The starting design was an antibody Fv directed against a ferredoxin from Ignavibacteria. Its heavy chain (HC) and light chain (LC) together covered a surface formed by short helices and neighbouring loops.

Target sequence: MTMIITEDCINCGACAVECPTEAIYGPGESWVENGKSLTPLSNEHFYLVTEICNECSGFKKIKCIKICPMDAIKKI

Starting design: VH: EVQLVESGGGVVQPGRSLRLSCAASEFTFSSYFMHWVRQAPGKGLEWVALIYPLGTRKYYADSVKGRFTISRDNSKNTLYLQMNSLRAEDTAVYYCARLKSRARRGLLYLDVWGQGTTVTVSS VL: EIVMTQSPAFMSATPGDKVNISCKASQDVYYILNWYQQKPGEAAIFIIQEGSTRGPGISPRFSGSGYGTDFTLTINNIESEDAAYYFCLQLMNKLWTFGGGTKVEIK

Backbone model:
């Protein structure tokens, strides 16, 4: 399963605050893997890094999906 | 009760440095986003910086970027603000604040604030 | 950056009045906007997010309305303990900005 944030995102940032593995980054923000800065996955909205996301292992709900006011976060 | 207590404020000359501390108690400090907010005398509130729970991701207001560094020591339940190259316009009461989220509606807010510590930058 | 403009800068009210405080954003912030109360010499406390729930212990006399760029905080049956500065805060994209504040005085 791949988690994505769609273009319905309004850039409120609440999902980033809820994410237990800190897998969510803001528009245009580089992300870091093993000390290396990597190209943003979106310049237009918050995005989720599947390499960092554990799909909320150890929780009953996927917390980012639950808090998103626009239902912009999907499993595909 | 949840408490945040700032310290380290004082009077310094322009161009000098000062480090603020915020001691946290009665909650799991390492689980929360933390913020600094300041208020110049007789003025409104200005957001300064935030730091993620792990302490590696940090964001700053443009007015302080490059001069201020937010940091945290989760083993000591303490938030810090290192202020370098201080200017007269940095004169303010500095508050630390805890970010709270609720499970729905994208609700984020600063639910606990300290009493503040005063920084005066003057020659 | 998103600029938040509050009006009025100052108002005086009589106990029992209904008071409206305006906040206007330079860009669409949807409903992601907080209101805070700051009494003299104190840190701020959270009141309400527009279209959302009031903070813990906040009187139902406080309500918020608006969407997009125009927002209003309403205080019904204002009381003397409501004398304070009121600030809006937009929270988009982790680059947060406060409005300039509205000072409310009770006669």
């Amino acid at each position: 399963m791949t988690m994505i944030i769609t273009e319905d995102c309004i850039n409120c940032g609440a999902c980033a605050v809820e994410c237990p593995t800190e897998a969510i980054y803001g528009p245009g923000e580089s992300w870091v893997e093993n000390g290396k800065s990597l190209t943003p996955l979106s310049n237009e909205h918050f995005y989720l890094v599947t390499e960092i996301c554990n799909e909320c292992s150890g929780f009953k709900k996927i917390k980012c999906i639950k808090i998103c006011p626009m239902d912009a976060i999907k499993k595909i | 009760e949840v408490q945040l207590v700032e310290s380290g404020g004082g009077v310094v000359q322009p161009g000098r440095s000062l480090r603020l501390s915020c001691a946290a108690s009665e909650f799991t400090f390492s689980s929360y986003f933390m913020h600094w907010v300041r208020q110049a005398p007789g003025k409104g509130l200005e957001w300064v910086a935030l730091i993620y729970p792990l302490g590696t991701r940090k964001y700053y207001a443009d007015s302080v970027k490059g001069r201020f560094t937010i940091s945290r020591d989760n083993s000591k339940n303490t938030l810090y603000l290192q202020m370098n190259s201080l200017r007269a316009e940095d004169t303010a009461v500095y508050y630390c604040a805890r970010l709270k989220s609720r499970a729905r509606r994208g609700l984020l807010y600063l639910d606990v604030w300290g009493q503040g510590t005063t920084v005066t930058v003057s020659s | 950056e998103i600029v938040m403009t509050q009006s009025p800068a100052f108002m005086s009210a009589t106990p029992g009045d209904k008071v409206n405080i305006s906040c206007k954003a330079s860009q669409d912030v949807y409903y992601i906007l907080n209101w805070y109360q700051q009494k003299p010499g104190e840190a701020a406390i959270f009141i309400i997010q527009e279209g959302s729930t009031r903070g813990p212990g906040i009187s139902p006399r406080f309500s918020g309305s608006g969407y997009g760029t125009d927002f209003t905080l309403t205080i019904n049956n204002i009381e003397s303990e409501d004398a304070a500065y009121y600030f809006c805060l937009q929270l988009m994209n982790k680059l947060w900005t406060f409005g300039g504040g509205t000072k409310v005085e009770i006669k």

All structures and binding effects described here were computed, not measured. Residues are numbered sequentially along each chain, without an antibody numbering scheme.

CDR-H2 faced the acidic target residues Glu22 and Glu29, while CDR-H1 and CDR-H3 met at target Val17, with CDR-H3 continuing to Lys66 and Ile67. CDR-L1 and CDR-L3 enclosed the target loop from Ile10 to Cys12. Each trial applied replacements to the best design so far, termed the baseline.

The first trial, HC p.Tyr52Arg, produced a large decline in predicted affinity. The CDR-H2 tyrosine had rested against target Glu22, whereas the variant could not be placed reliably on the target. Although arginine complements glutamate in charge, the flat ring may have supplied a fit that a flexible chain could not.

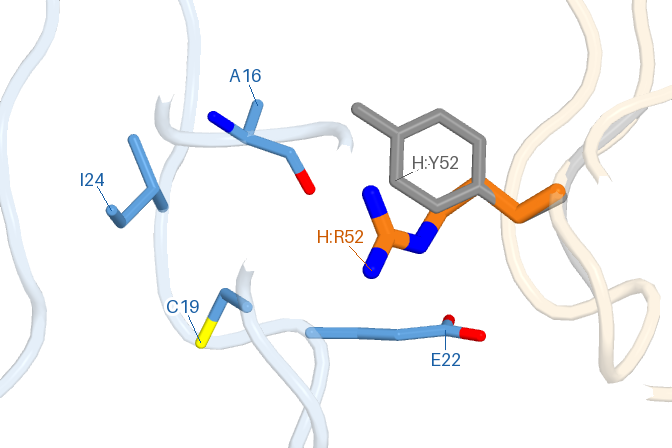
HC p.Tyr52Arg laid onto the earlier pose near target Ala16, Cys19, Glu22 and Ile24, with the old side chain gray, the new one orange and target residues blue. Only one of the repeated predictions is pictured each time, with dashes for its possible hydrogen bonds; some don't hold up in repeat predictions, and the text doesn't count them.

Predicted binding after LC p.Tyr30Arg was much weaker. This CDR-L1 tyrosine had lain against target Ile10, and with arginine no dependable binding arrangement emerged. A charged group was probably a poor partner for that hydrocarbon side chain.

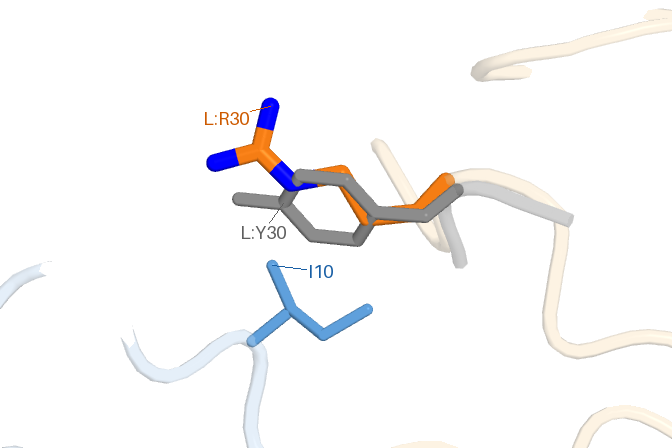
LC p.Tyr30Arg beside target Ile10.

HC p.Tyr52Lys together with HC p.Leu108Phe was expected to weaken binding. The antibody adopted a different pose, in which HC Lys52 left target Glu22 for a salt bridge and a backbone hydrogen bond with Glu7. In CDR-H3, the leucine had covered target Ala14 and Val17, but the phenylalanine met Ile10, Cys12 and Pro69. The new contacts apparently did not compensate for the original fit.

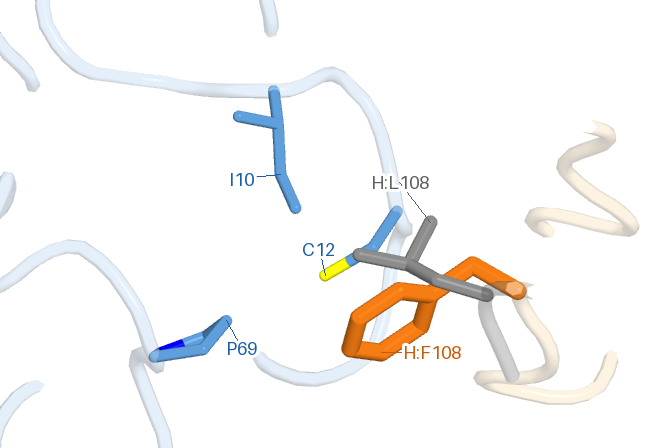
HC p.Leu108Phe near target Ile10, Cys12 and Pro69, with the old binder laid onto the new pose.

Under LC p.Ile32Phe, modelled affinity moved downward. The CDR-L1 isoleucine had nestled against target Ile10 and Cys12, while the variant's placement was uncertain. Since both side chains are hydrophobic, the ring's size or shape was the likelier difficulty.

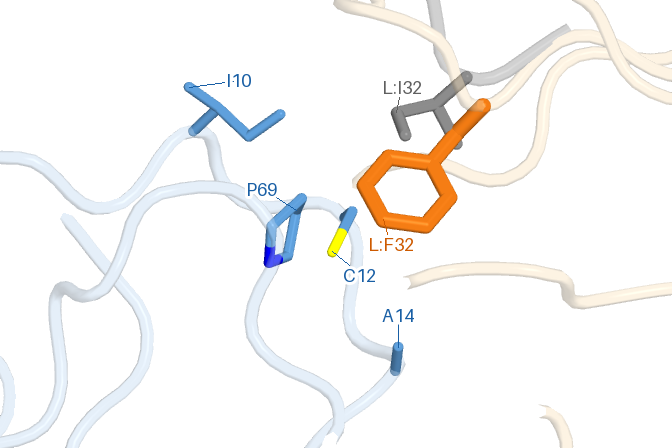
LC p.Ile32Phe laid onto the earlier pose near target Ile10, Cys12, Ala14 and Pro69.

LC p.Tyr31Phe rendered the modelled antibody more adherent to the target. The CDR-L1 tyrosine had only grazed target Pro69, whereas phenylalanine settled against both Ile10 and Pro69. Removing the hydroxyl plausibly let the ring enter this nonpolar patch without burying a polar group. This variant became the baseline.

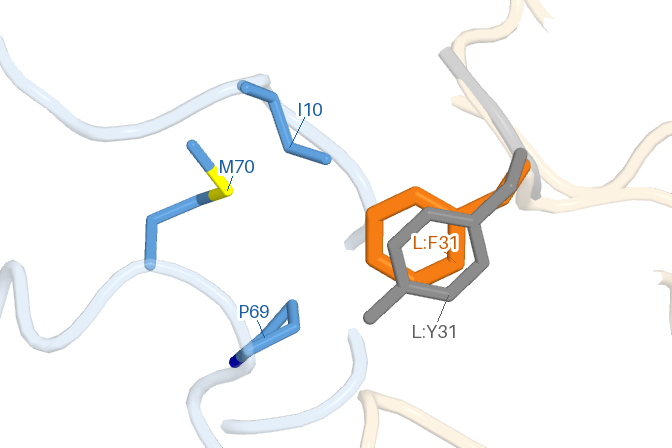
LC p.Tyr31Phe with target Ile10, Pro69 and Met70.

For HC p.Ala103Asp with LC p.Tyr30Val, predicted affinity fell far below the baseline. The CDR-H3 alanine had contacted target Lys66, but aspartate formed no salt bridge there and merely brushed Ile67. LC Val30 still reached target Ile10, while LC Asn93 lost target Pro27. Either an unpaired charge or the missing ring could have been responsible.

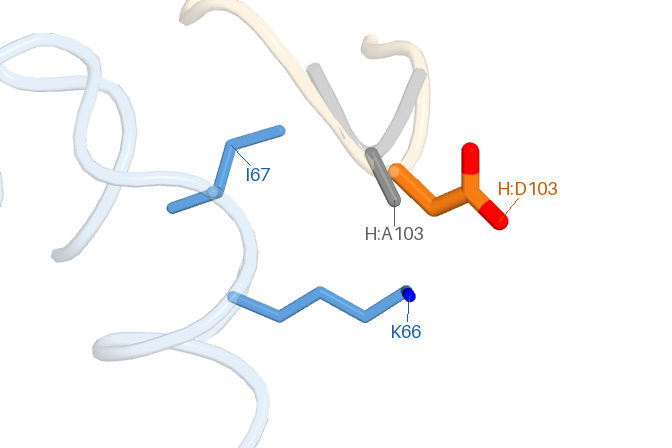
HC p.Ala103Asp near target Lys66 and Ile67.

Binding after HC p.Leu107His and HC p.Leu108Phe, both in CDR-H3, was computed to be much weaker. The slight contact between HC Leu107 and target Ile67 lapsed with histidine, and HC Phe108 kept target Ala14 but not Val17. The pose shifted, and LC Phe31 and LC Ile32 both lost target Ile10. The disturbance in one loop thus appeared to spread to the other chain's contacts.

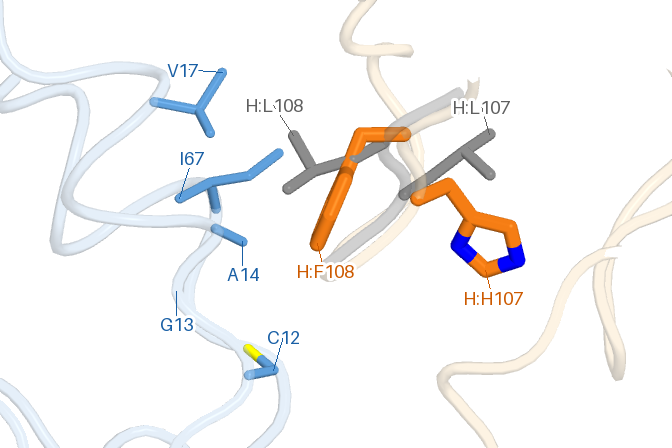
HC p.Leu107His and HC p.Leu108Phe with target Ala14, Val17 and Ile67.

The combination of HC p.Ser101Ala and LC p.Tyr30Ile was expected to weaken binding greatly, and it yielded no trustworthy pose. Alanine lacked the hydroxyl through which the CDR-H3 serine had bonded to target Glu18, and isoleucine removed the ring that had covered target Ile10. The two effects could not be separated.

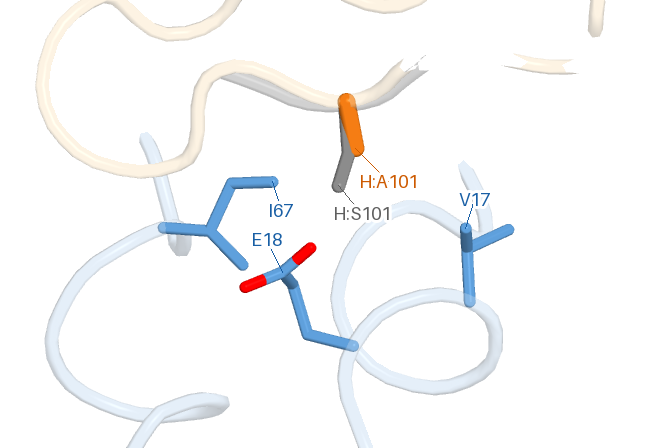
HC p.Ser101Ala laid onto the earlier pose near target Val17, Glu18 and Ile67.

Under HC p.Leu54Gln, predicted affinity dropped sharply. The CDR-H2 leucine had leaned on target Glu22 and bonded to it through its backbone, whereas glutamine kept no consistent contact. As the pose shifted, the salt bridge from HC Arg57 to target Glu29 disappeared, along with the contacts of HC Gly106 with target Ile67 and LC Asn93 with target Pro27. The leucine may therefore have helped to seat the whole antibody.

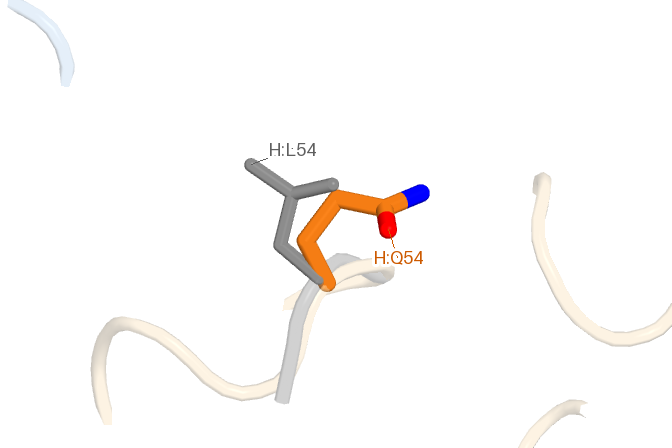
HC p.Leu54Gln, with the old binder laid onto the new pose and no target residue close enough to be drawn.

HC p.Phe33Trp with LC p.Lys94Gln made the antibody bind more tightly in the model. In CDR-H1, tryptophan retained target Val17 and extended to Ala16. In CDR-L3, glutamine gave up the lysine's salt bridge to target Glu29 and lay against Phe46, while LC Asn93 lost target Pro27. Broader coverage of the helix was a plausible benefit, although neither replacement was tested alone. Both entered the baseline.

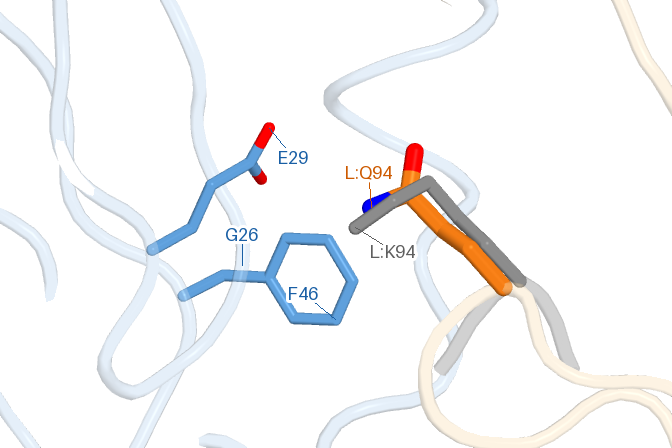
LC p.Lys94Gln with target Gly26, Glu29 and Phe46.

LC p.Tyr30Phe brought no appreciable departure from the baseline in predicted affinity, and was not retained. Phenylalanine contacted target Ile10 just as tyrosine had. Given the poor results of variants bearing arginine, valine or isoleucine here, the ring seemed to matter more than its hydroxyl.

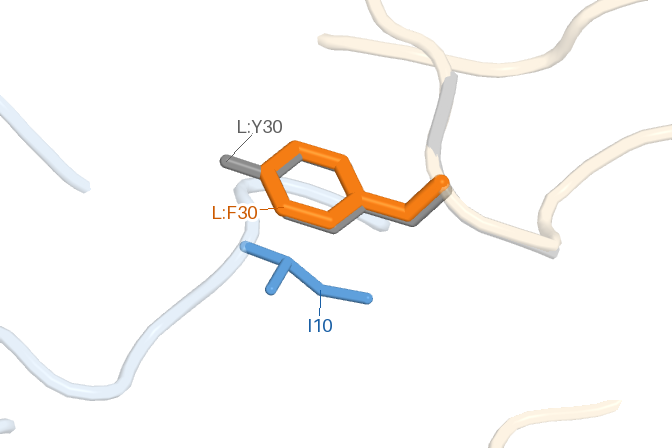
LC p.Tyr30Phe beside target Ile10.

Modelled binding after HC p.Arg102Thr and HC p.Leu108Phe was weaker. HC position 102, in CDR-H3, only skimmed target Ile67 with either side chain. HC Phe108 again held target Ala14 without Val17, and HC Ala103 lost target Lys66. HC Arg105 gained contact with target Ile67, a hydrogen bond to the Cys68 backbone and a salt bridge to Asp71, but these evidently did not offset the losses.

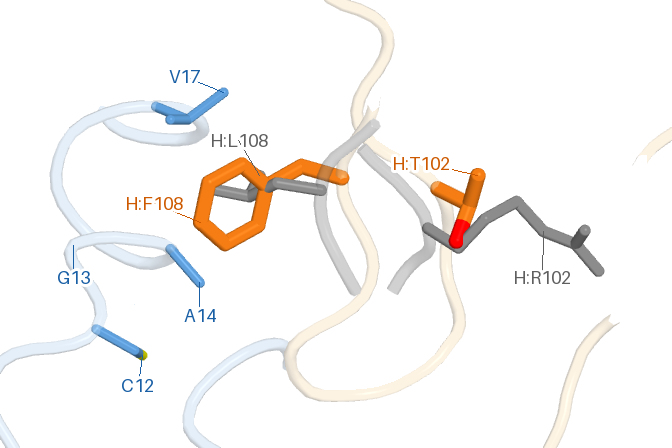
HC p.Arg102Thr and HC p.Leu108Phe with target Cys12, Gly13, Ala14 and Val17.

HC p.Ser101Leu with LC p.Asn93Gly was expected to leave binding essentially unchanged. Leucine exchanged the hydrogen bond to target Glu18 for packing against Val17, Glu18 and Ile67. The CDR-L3 glycine preserved the backbone bond to target Asn11, and LC Gln94 gained a hydrogen bond to target Glu29. However, HC Leu99, HC Ala103 and HC Gly106 lost target Val17, Lys66 and Ile67, respectively. Gains and losses may have cancelled, and the baseline stood.

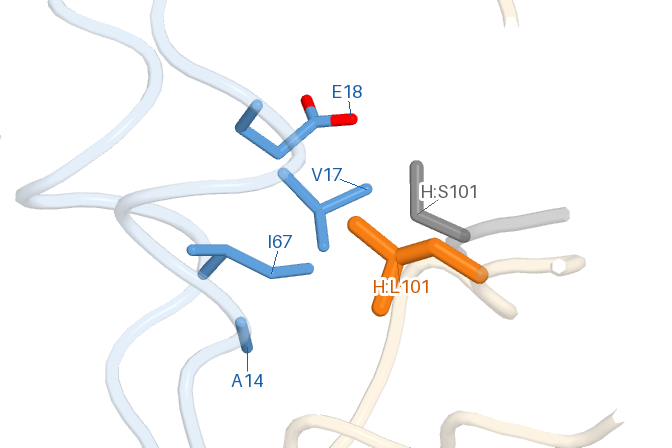
HC p.Ser101Leu with target Ala14, Val17, Glu18 and Ile67.

Under HC p.Arg105Met and LC p.Ile32Val, computed affinity scarcely moved, and neither was kept. Methionine, like the CDR-H3 arginine, remained at the fringe of target Ile67 and Pro69. The shorter valine held target Cys12 but released Ile10, and HC Ala103 lost target Lys66. In this pairing, LC position 32 seemed to tolerate shrinking better than it had tolerated a ring.

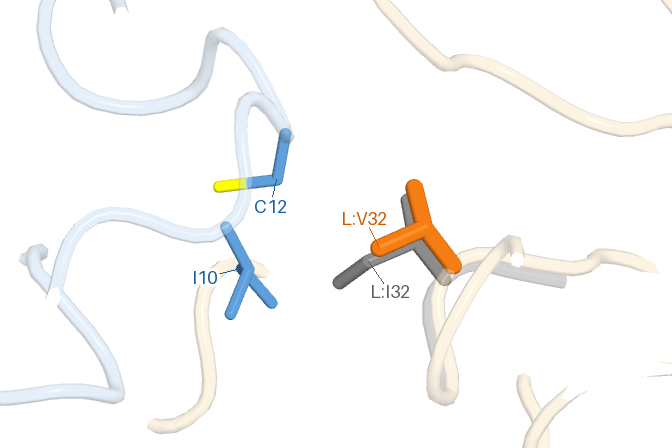
LC p.Ile32Val with target Ile10 and Cys12.

HC p.Gly106Val with HC p.Leu108Val rendered the modelled antibody less adherent. HC Val106 touched target Ile67 and Pro69 but forfeited the glycine's backbone bond to Ile67, while HC Val108 reached only target Ala14. HC Ala103 gained target Ile67 and LC Met92 gained target Cys12, but LC Phe31 and LC Ile32 lost target Ile10. Branching close to the backbone may have distorted CDR-H3, though either valine could have been the cause.

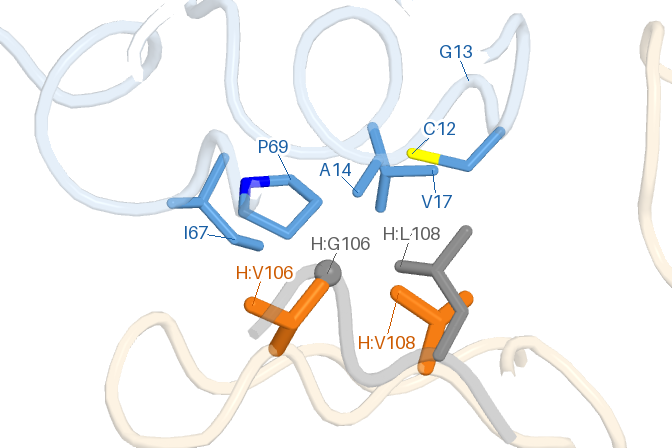
HC p.Gly106Val and HC p.Leu108Val with target Ala14, Val17, Ile67 and Pro69.

HC p.Leu99Trp caused a large decline in predicted affinity. At the base of CDR-H3, tryptophan contacted target Val17 as leucine had. HC Arg105 gained a hydrogen bond to the backbone of target Cys68, and HC Ala103 lost target Lys66. These modest changes did not explain the size of the effect, although crowding by the larger ring was possible.

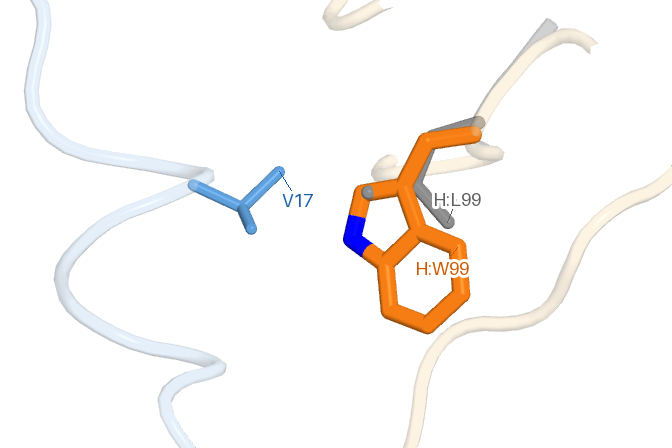
HC p.Leu99Trp beside target Val17.

Predicted binding after HC p.Pro53Ile was about the same. The CDR-H2 proline had made only marginal contact with target Glu22, whereas isoleucine, which has the backbone amide hydrogen that proline lacks, formed a backbone hydrogen bond to it. Lost loop rigidity may have offset that bond, and the baseline was kept.

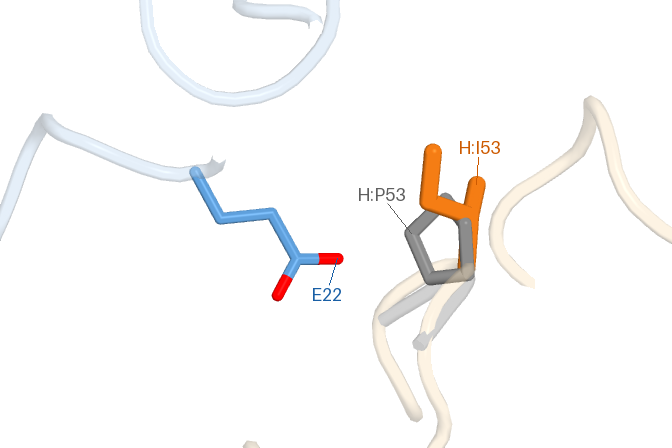
HC p.Pro53Ile beside target Glu22.

LC p.Asn93Gly together with LC p.Trp96Arg, both in CDR-L3, was expected to strengthen binding. The glycine backbone bonded to target Cys12 as well as Asn11, while LC position 96 made no lasting target contact before or after. LC Met92 moved from target Asn11 to Cys12, LC Gln94 bonded to target Glu29, and LC Ile32 lost target Ile10. A more pliable loop may have fitted the target backbone better, but glycine had brought no net gain in its earlier pairing, so an indirect role for arginine remained possible. Both replacements were carried forward.

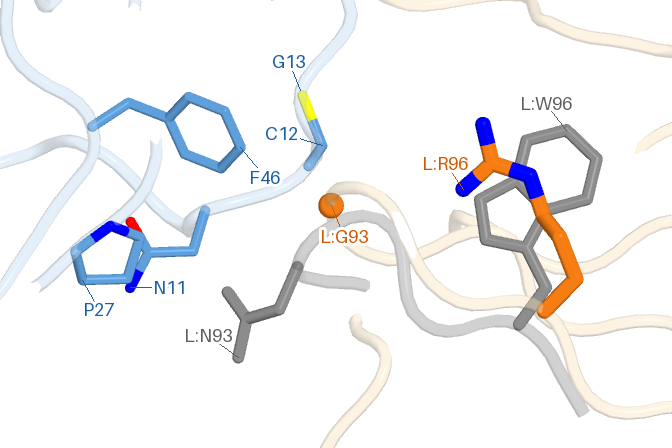
LC p.Asn93Gly and LC p.Trp96Arg with target Asn11, Cys12, Gly13, Pro27 and Phe46.

This variant was the best design overall, combining HC p.Phe33Trp with LC p.Tyr31Phe, p.Asn93Gly, p.Lys94Gln and p.Trp96Arg. Its interface was modelled with confidence, and its predicted binding far exceeded that of the starting design.

Final design: VH: EVQLVESGGGVVQPGRSLRLSCAASEFTFSSYWMHWVRQAPGKGLEWVALIYPLGTRKYYADSVKGRFTISRDNSKNTLYLQMNSLRAEDTAVYYCARLKSRARRGLLYLDVWGQGTTVTVSS VL: EIVMTQSPAFMSATPGDKVNISCKASQDVYFILNWYQQKPGEAAIFIIQEGSTRGPGISPRFSGSGYGTDFTLTINNIESEDAAYYFCLQLMGQLRTFGGGTKVEIK

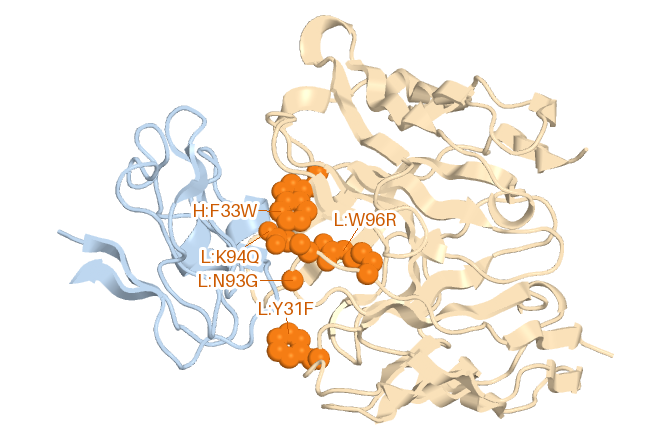
The whole final complex, with the target pale blue, the binder pale orange and side chains that differ from the start shown as orange spheres.

Taken together, the predictions favoured nonpolar side chains of well-matched size on the target's hydrophobic patches. Target Ile10, Cys12 and Pro69 were best served by an aromatic ring at LC 30, phenylalanine at LC 31 and a compact aliphatic residue at LC 32. The helix bearing target Ala14, Ala16 and Val17 suited tryptophan at HC 33 and leucines at HC 99 and HC 108. Around target Glu22, the preferred residues were HC Tyr52 and HC Leu54. Polar contacts came from HC Arg57, HC Tyr59 and LC Gln94 at target Glu29, and from HC Ser101 at target Glu18, while glycines at HC 106 and LC 93 paired with the target backbone.

The predictions disfavoured positive charge at HC 52 or LC 30, glutamine at HC 54, and bulky rings at HC 99 or LC 32. Every variant that altered HC Leu108 also fared worse, although that position was never changed alone. Added contacts were generally of little predicted value when they displaced the existing packing on target Ile10 and Val17.